# Fitting a minibinder to a glycerol uptake antiterminator

The surface this binder covers belongs to the glycerol uptake operon antiterminator regulatory protein from the Terrabacteria group. It spans strands, loops and helices, with greasy side chains lying among polar and charged ones. Every structure and binding effect described here is computed, not measured.

Target sequence: MRQQLNQTIIPVLKGIKDCENAQKYKVPYLIIMDTHIAQLEHCCKLLKDKDKKVIVHIDLIKGLKSDEYAVEYLINSLDVDGIISVKSAVIERVKKLNRLSIQRMFIIDTQSYLKSIELIKNSQPDYIEMLPGCLFKMISRVKNDLGIDVIAGGLIETVEEYQAAINAGAVAITTSKPELLKFSNKF

Starting binder, 66 residues: QLTAIQRLVLYLRENYGPKVHEVRLEDFSEELRKREGFTLEQVVAVLRSFREGFYEQYGIDPEADQ

Modelled complex:
């Protein structure tokens, strides 16, 4: 029930204002990032009350140590549906607790690419979020190297770029761009 | 063909590599942006993306250096 994303655009919510306005999105899965522990419970409750599926980027929550205990808190206490992290130990714990696991992979340089490939081969997330998402040629390379579905994250600004990412093999994009979020409501 | 965002990402990777997190917005003067065809908004977006990557990958809080 929690391992499939049946949407090609995943809205990214940054802070409490975005969570308060999240009912305007028709897609079920939303990502929370760039907030802090004091607001996190309220944001999750707001979204769950609106029948949304909540994905939390655990590494970007101020005041929360990104470890297996924080995973248990998010899942057992806040009922989050998925977790995004760069850390393999986090991903492994999310999988053990039967929630959606997304591992972030940054395309910075060759050394970091090779390290990420090795980590992700061991953790086997449900999805990889590849950043920057605008490097469309890397989408298929990551998919070929790992055999795991790729979500293209970051620096995709237009509907044309969204389509290019999908055509390059991404199963979805993540975005906070108003044009793309409005497009997602049109089917 | 590469978009301005794609060219900027490649420019930063090529010229800074692992040190891209040290690049500041002021390093992209109006003259440089005009010459290379980058808007200020594009530069801000790309630098933010790399800072997030470094924070997550290396544990360096980019906000703590400000």
């Amino acid at each position: 029930m929690r391992q499939q994303l049946n949407q090609t655009i995943i809205p990214v919510l940054k802070g409490i204002k975005d969570c308060e306005n999240a009912q305007k999105y028709k897609v079920p899965y939303l990502i929370i990032m760039d907030t802090h522990i004091a607001q996190l419970e309220h944001c999750c409750k707001l979204l769950k009350d609106k029948d949304k599926k909540v994905i939390v980027h655990i590494d970007l929550i101020k005041g929360l140590k990104s470890d297996e205990y924080a995973v248990e808190y998010l899942i057992n206490s806040l009922d989050v549906d998925g977790i995004i992290s760069v850390k393999s130990a986090v991903i492994e714990r999310v999988k053990k607790l039967n929630r959606l696991s997304i591992q972030r992979m940054f395309i910075i340089d060759t050394q970091s690419y090779l390290k990420s490939i090795e980590l992700i081969k061991n953790s086997q997330p449900d999805y990889i979020e590849m950043l920057p998402g605008c490097l469309f040629k890397m989408i298929s390379r990551v998919k070929n190297d790992l055999g795991i579905d790729v979500i293209a994250g970051g620096l995709i600004e237009t509907v044309e770029e969204y389509q290019a990412a999908i055509n390059a093999g991404a199963v979805a994009i993540t975005t906070s761009k108003p044009e793309l979020l409005k497009f997602s409501n049109k089917f | 063909q590469l978009t301005a965002i794609q060219r900027l990402v490649l420019y930063l990777r090529e010229n800074y590599g692992p040190k891209v997190h040290e690049v500041r917005l002021e390093d992209f003067s109006e003259e440089l942006r005009k010459r290379e065809g980058f808007t200020l908004e594009q530069v801000v977006a790309v630098l933010r993306s790399f800072r997030e990557g470094f924070y997550e990958q290396y544990g360096i809080d980019p906000e703590a250096d400000q």

The starting binder has no reliably predicted placement on the target. Each candidate adds mutations to the incumbent, the best binder so far, and is compared with it.

## 1. Does Gln57→Leu compromise recognition of the target?

No, predicted recognition improves, and this candidate becomes the incumbent. The binder now settles into position, with Leu57, in its third helix, against the target's Ser112 and Lys115. Leucine probably suits the nonpolar stretch of the lysine side chain.

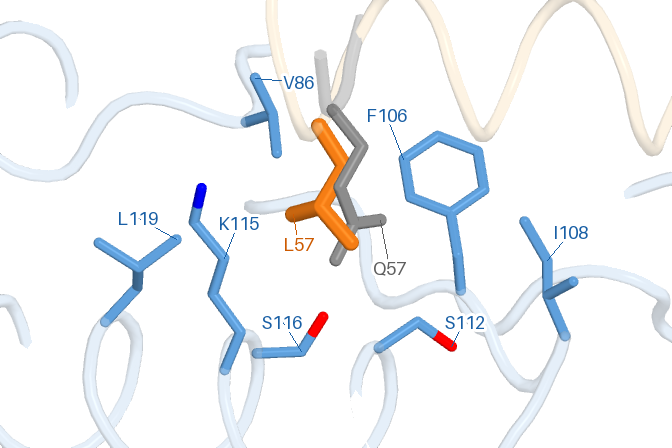
Gln57→Leu near the target's Phe106, Ser112 and Lys115, with the old side chain gray, the new one orange and target residues blue. Throughout, dashed lines are the polar contacts of just the one model drawn; the text follows the consensus of the predictions, so the two can differ.

## 2. Is Ile5→Tyr with Ser49→Leu cause for concern?

No, the pair should enhance binding, and both are kept. In the first helix, Tyr5 retains isoleucine's contacts with the target's Cys134, Leu155 and Glu157, adding a hydrogen bond to that glutamate. In the third, Ser49 only grazes the target's Leu155, whereas Leu49 rests against it and Pro132. Either mutation could explain the gain.

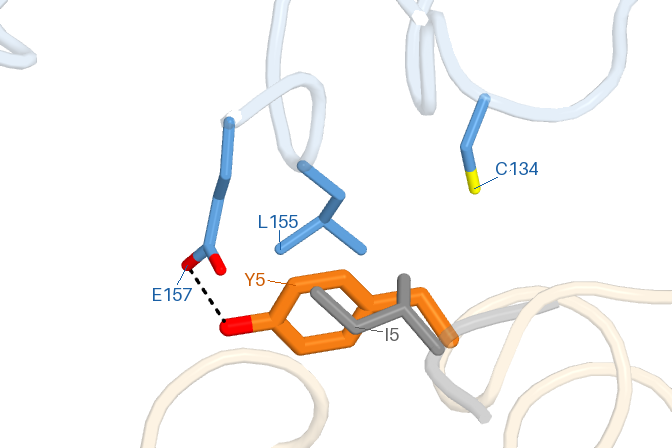
Ile5→Tyr beside the target's Cys134, Leu155 and Glu157.

## 3. If the incumbent acquires Gln6→Glu and Arg13→Leu, which way does binding move?

Upward, by prediction, so both carry forward. These first-helix positions give up hydrogen bonds to the target's backbone, at Cys134 and Ile108 respectively. Glu6 now lies against the target's Phe136, while Leu13 stays on Ile108, plausibly a better home for leucine than for charged arginine.

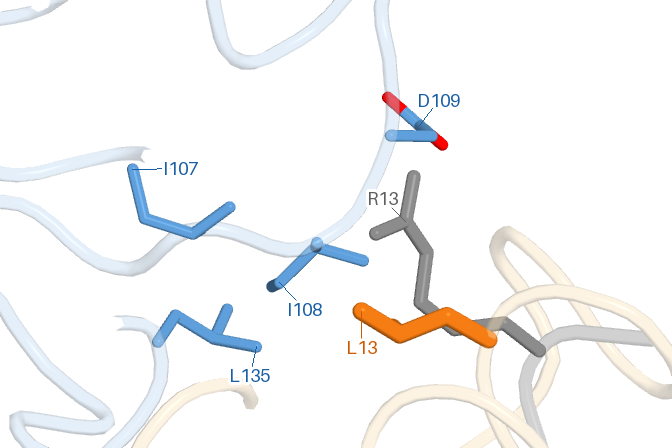
Arg13→Leu with the target's Ile107, Ile108, Asp109 and Leu135.

## 4. Does Phe54→Tyr hurt or help?

Neither: predicted binding is about the same, and the incumbent stays. Phe54, in the third helix, has no lasting target contact, and tyrosine merely brushes the target's Ile108.

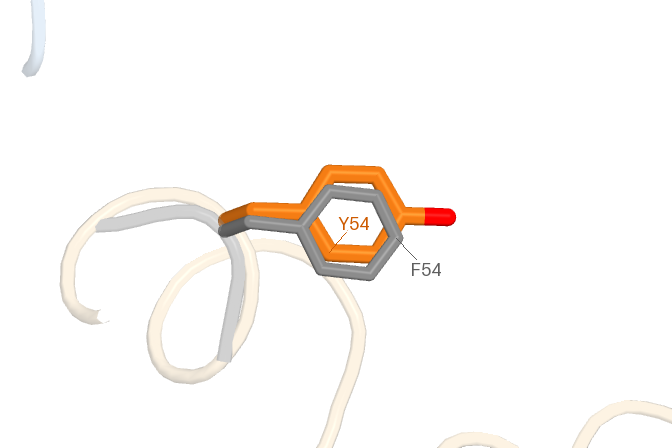
Phe54→Tyr, with no target residue near enough to draw.

## 5. Do Glu6→Arg, Glu56→Val and Leu57→Lys compromise recognition?

Yes, severely in the model, which can no longer place the binder confidently. The incumbent's Glu56, in the third helix, forms a salt bridge with the target's Arg104 and a hydrogen bond with its His57. Valine can make neither. The other mutations put positive charges where the binder meets the target's Phe136 and Phe106, so the blame may be shared.

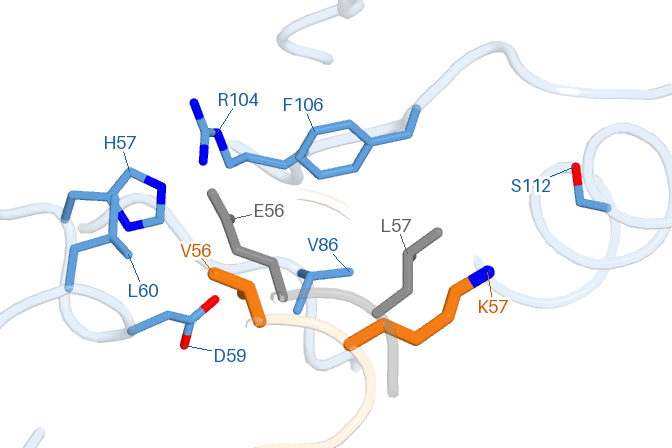
Glu56→Val and Leu57→Lys near the target's His57, Arg104, Phe106 and Ser112.

## 6. Should Tyr5→Glu, Phe50→Leu and Glu56→Arg worry us?

Yes, binding is predicted to worsen greatly. Glu5 loses tyrosine's hydrogen bond and sits near the target's acidic Glu157 and Glu161, while Arg56 faces its basic Arg104. Repulsion at both sites is a likely cause. Position 50, in the third helix, makes only glancing contact either way.

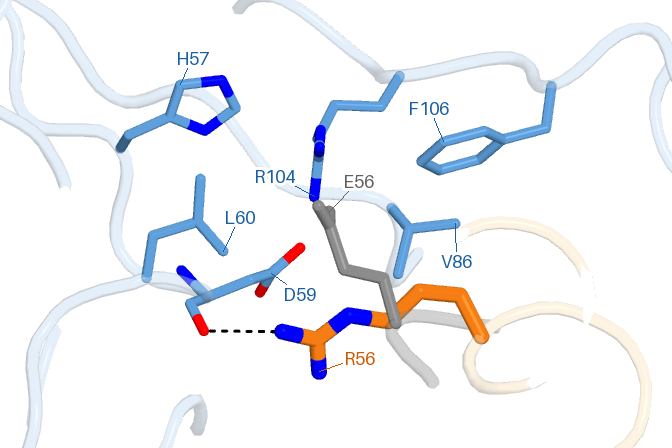
Glu56→Arg among the target's His57, Asp59, Arg104 and Phe106.

## 7. With Ala45→Ile and Glu56→Tyr, where would binding go?

Sharply downward, the prediction says. Ile45, in the third helix, hardly reaches the target. Tyr56 lies against the target's Leu60, Val86 and Phe106 and hydrogen-bonds to its Asp59 backbone, but loses the links to His57 and Arg104. The binder's Glu52 picks up a salt bridge to Arg104, apparently without making up the loss.

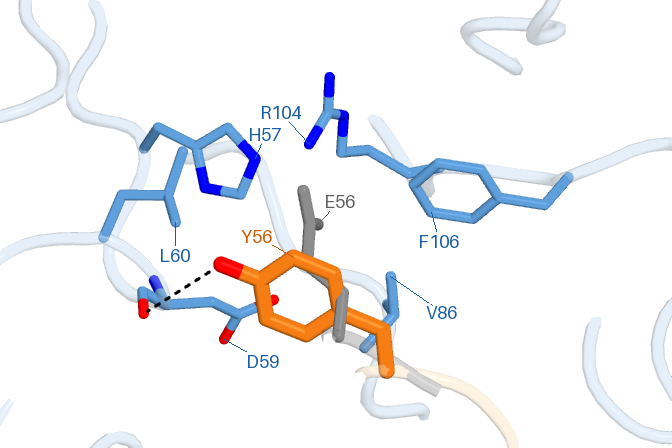
Glu56→Tyr among the target's Asp59, Leu60, Val86, Arg104 and Phe106.

## 8. Do Pro18→Asp and Val46→Phe hurt or help?

They hurt predicted binding badly, leaving no dependable placement. Val46, in the third helix, sits against the target's Leu155, where phenylalanine may be too bulky. Loop residue Pro18 skims the target's Asp109, which could repel an aspartate.

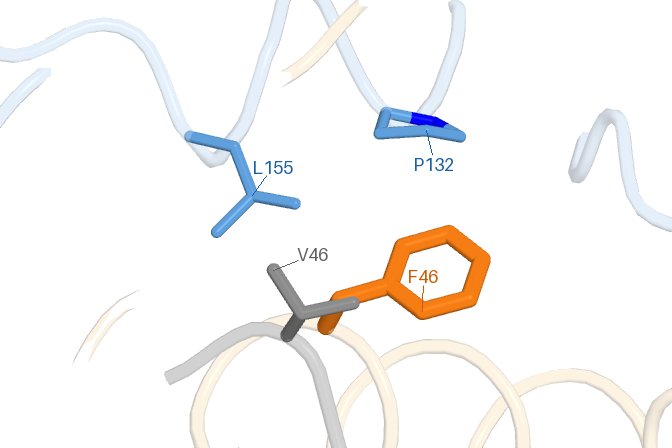
Val46→Phe beside the target's Pro132 and Leu155.

## 9. Does Val20→Ser compromise recognition?

No, computed recognition improves, giving a new incumbent. This loop position only brushes the target's Ile108 before and after, so the effect seems indirect. Elsewhere, the binder's Leu57 regains contacts with the target's Ser112 and Lys115 that it has lost along the way, and its Tyr58 gains a hydrogen bond to Ser112.

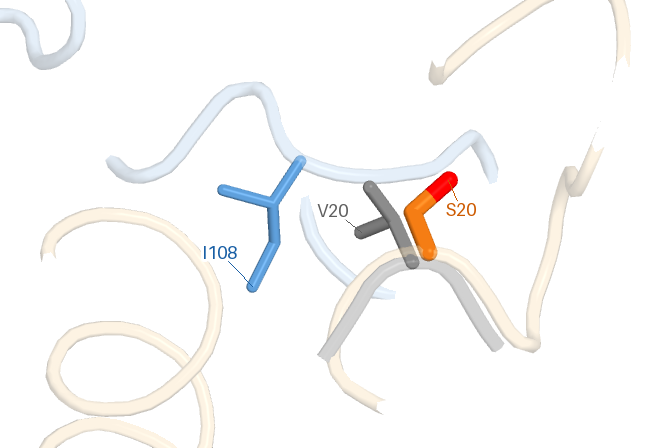
Val20→Ser near the target's Ile108.

## 10. Are Leu10→Lys, Gly17→Pro and Phe54→Leu cause for concern?

Yes, predicted binding falls steeply. Lys10, in the first helix, still meets the target's Leu135, but brings charge to a greasy contact. Pro17 loses glycine's faint target contacts and may strain the binder's loop. Position 54, now resting on the target's Ile108, keeps that contact as leucine. No single cause is isolated.

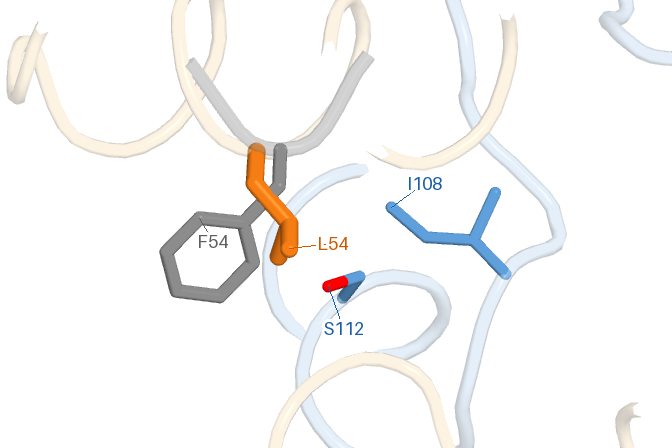
Phe54→Leu near the target's Ile108 and Ser112.

## 11. If the incumbent acquires Gly17→Asp, Pro18→Asp and Glu56→Asp, which way does binding move?

Far downward in the model, and the placement becomes uncertain. Two acids enter the binder loop beside the target's Asp109, inviting repulsion. Asp56 keeps its charge but is one carbon shorter, perhaps too short to bridge the target's His57 and Arg104.

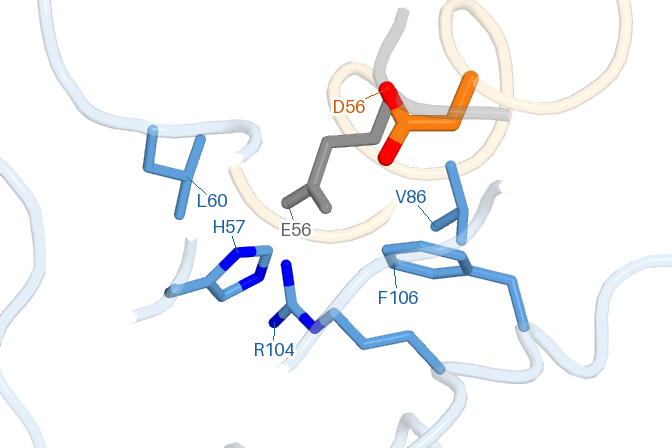
Glu56→Asp with the target's His57, Leu60, Val86, Arg104 and Phe106.

## 12. Do Phe50→Val and Gly53→Met hurt or help?

They are predicted to hurt. Val50 loses phenylalanine's contact with the target's Ile108. Gly53 scarcely meets the target, whereas methionine reaches its Phe106, Ile108, Leu131 and Pro132. Yet the binder's Leu57 and Tyr58 lose contacts with the target's Ser112, suggesting that the added bulk shifts the third helix.

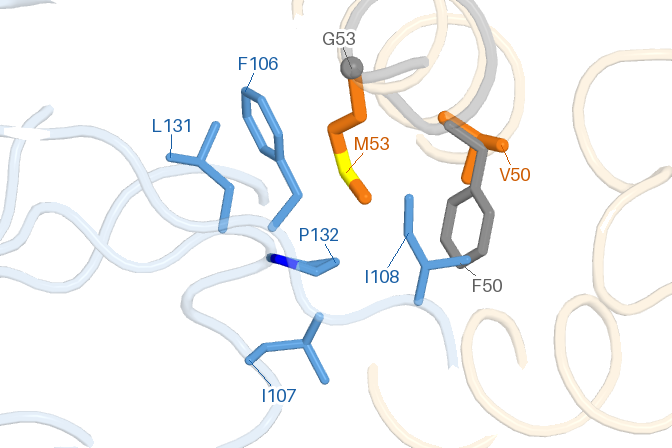
Gly53→Met and Phe50→Val near the target's Phe106, Ile108, Leu131 and Pro132.

## 13. Do Leu10→Lys and Tyr58→Phe compromise recognition?

Yes, modelled recognition declines. Lys10 only grazes the target's Leu135, where leucine sits snugly. Phe58, in the third helix, contacts the target's Gln111, Ser112 and Lys115 but lacks the hydroxyl for bonding to Ser112. New hydrogen bonds from the binder's Ser20 and His21 apparently fail to compensate.

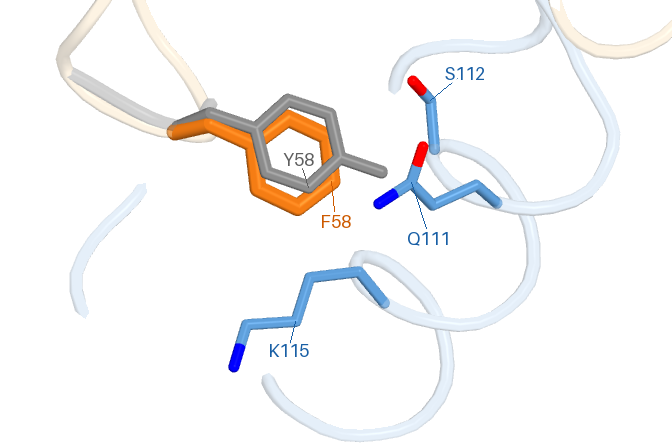
Tyr58→Phe beside the target's Gln111, Ser112 and Lys115.

## 14. Should Phe50→Glu with Glu56→Asp worry us?

Yes, predicted binding is far weaker, with no trustworthy placement. Glu50 substitutes a charge for the ring lying on the target's Ile108, and Asp56 again shortens the reach toward its Arg104. Either could be responsible.

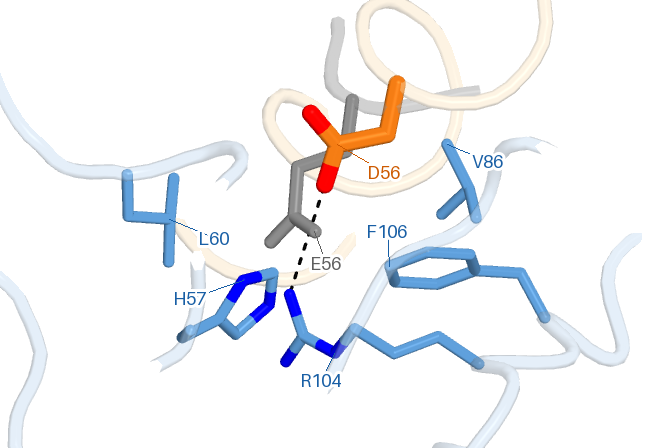
Glu56→Asp near the target's His57, Arg104 and Phe106.

## 15. With Glu6→Met and Glu56→Phe, where would binding go?

Steeply downward, by prediction. Met6 preserves contact with the target's Phe136. Phe56 lies against the target's Asp59, Leu60, Val86 and Phe106 but cannot form glutamate's bonds to His57 and Arg104, making it the likelier cause. Again the binder's Glu52 pairs with Arg104 without rescuing the candidate.

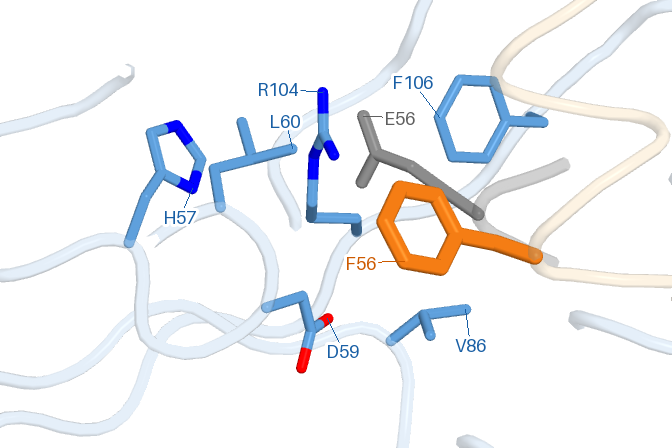
Glu56→Phe among the target's His57, Asp59, Leu60, Arg104 and Phe106.

## 16. Do Gly53→Ala and Tyr58→Phe hurt or help?

They hurt, according to the model. Ala53 makes firmer contact than glycine with the target's Phe106 and Ile108, but Phe58 forfeits the hydrogen bond to its Ser112. That lost bond may matter, though crowding at binder position 53 is also possible.

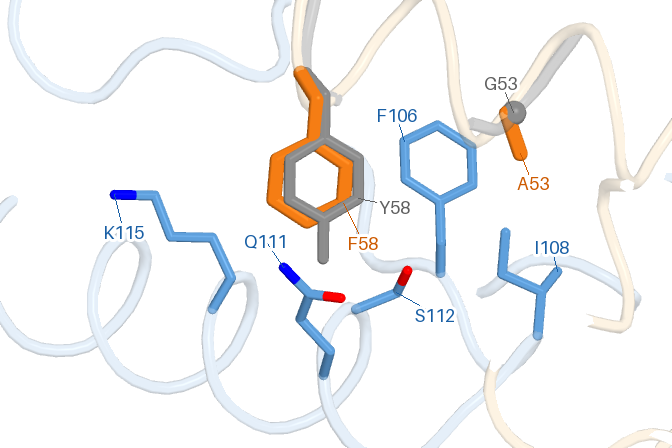
Tyr58→Phe and Gly53→Ala with the target's Phe106, Ile108, Ser112 and Lys115.

## 17. Do Tyr5→Trp, Val46→Phe and Leu49→Ile compromise recognition?

Yes, predicted recognition drops drastically, and the binder finds no convincing position. All three original residues touch the target's Leu155. Two larger rings and a differently branched side chain probably disrupt that shared fit, and tryptophan also lacks tyrosine's hydroxyl for bonding to the target's Glu157.

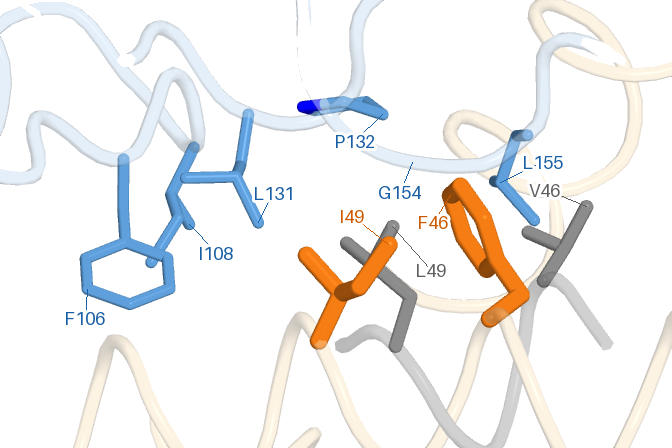
Leu49→Ile and Val46→Phe near the target's Pro132, Gly154 and Leu155.

## 18. Are Glu30→Pro, Val46→Ala and Phe54→Tyr cause for concern?

No, they should enhance binding, and all three are kept. Position 30, in the second helix, has no lasting target contact. Ala46 touches the target's Leu155 less than valine does, and Tyr54 stays on its Ile108. Phe54→Tyr alone is neutral in candidate 4, on an earlier incumbent. The contacts do not explain this gain.

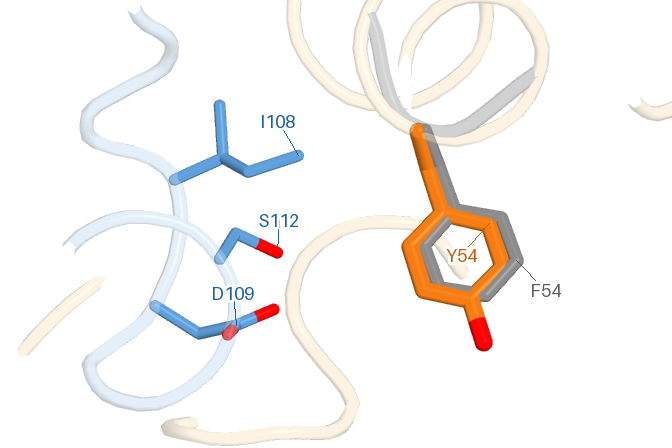
Phe54→Tyr near the target's Ile108, Asp109 and Ser112.

## What this target wants

Candidate 18 is the overall best, with a confidently modelled interface and far better predicted binding than the start. It carries Ile5→Tyr, Gln6→Glu, Arg13→Leu, Val20→Ser, Glu30→Pro, Val46→Ala, Ser49→Leu, Phe54→Tyr and Gln57→Leu.

Final binder: QLTAYERLVLYLLENYGPKSHEVRLEDFSPELRKREGFTLEQVVAALRLFREGYYELYGIDPEADQ

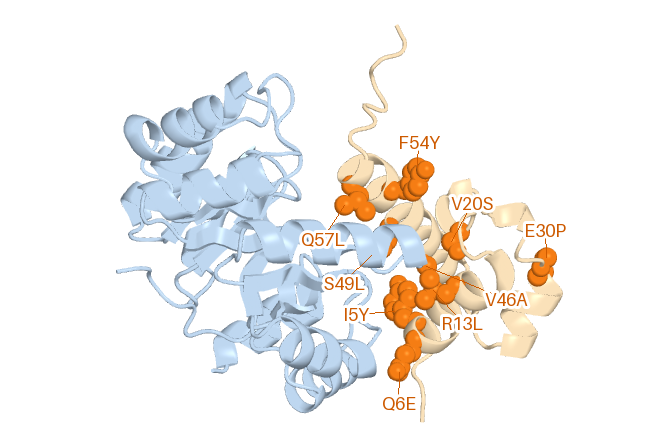
The final complex, with the target pale blue, the binder pale orange and side chains that differ from the start as orange spheres.

The predictions favor nonpolar packing from the binder's first and third helices. The binder's Val9, Leu10 and Leu49 cover the target's patch around Pro132, Leu135 and Leu155. Its Leu13, Phe50 and Tyr54 gather on the target's Ile108, its Leu57 spans the target's Phe106, Ser112 and Lys115, and its Glu6 rests on the target's Phe136.

They also favor specific polar partners: binder Tyr5 for target Glu157, binder Tyr58 for target Ser112, and binder Glu56 for target His57 and Arg104, despite the nearby Asp59. Every candidate replacing Glu56 fares far worse, even with aspartate, though each also carries other mutations.

With the same caution about combined mutations, the predictions favor keeping binder positions 46 and 53 small. They disfavor charge at binder positions 10, 50 and 57, and added acids facing the target's Asp109 or Glu157.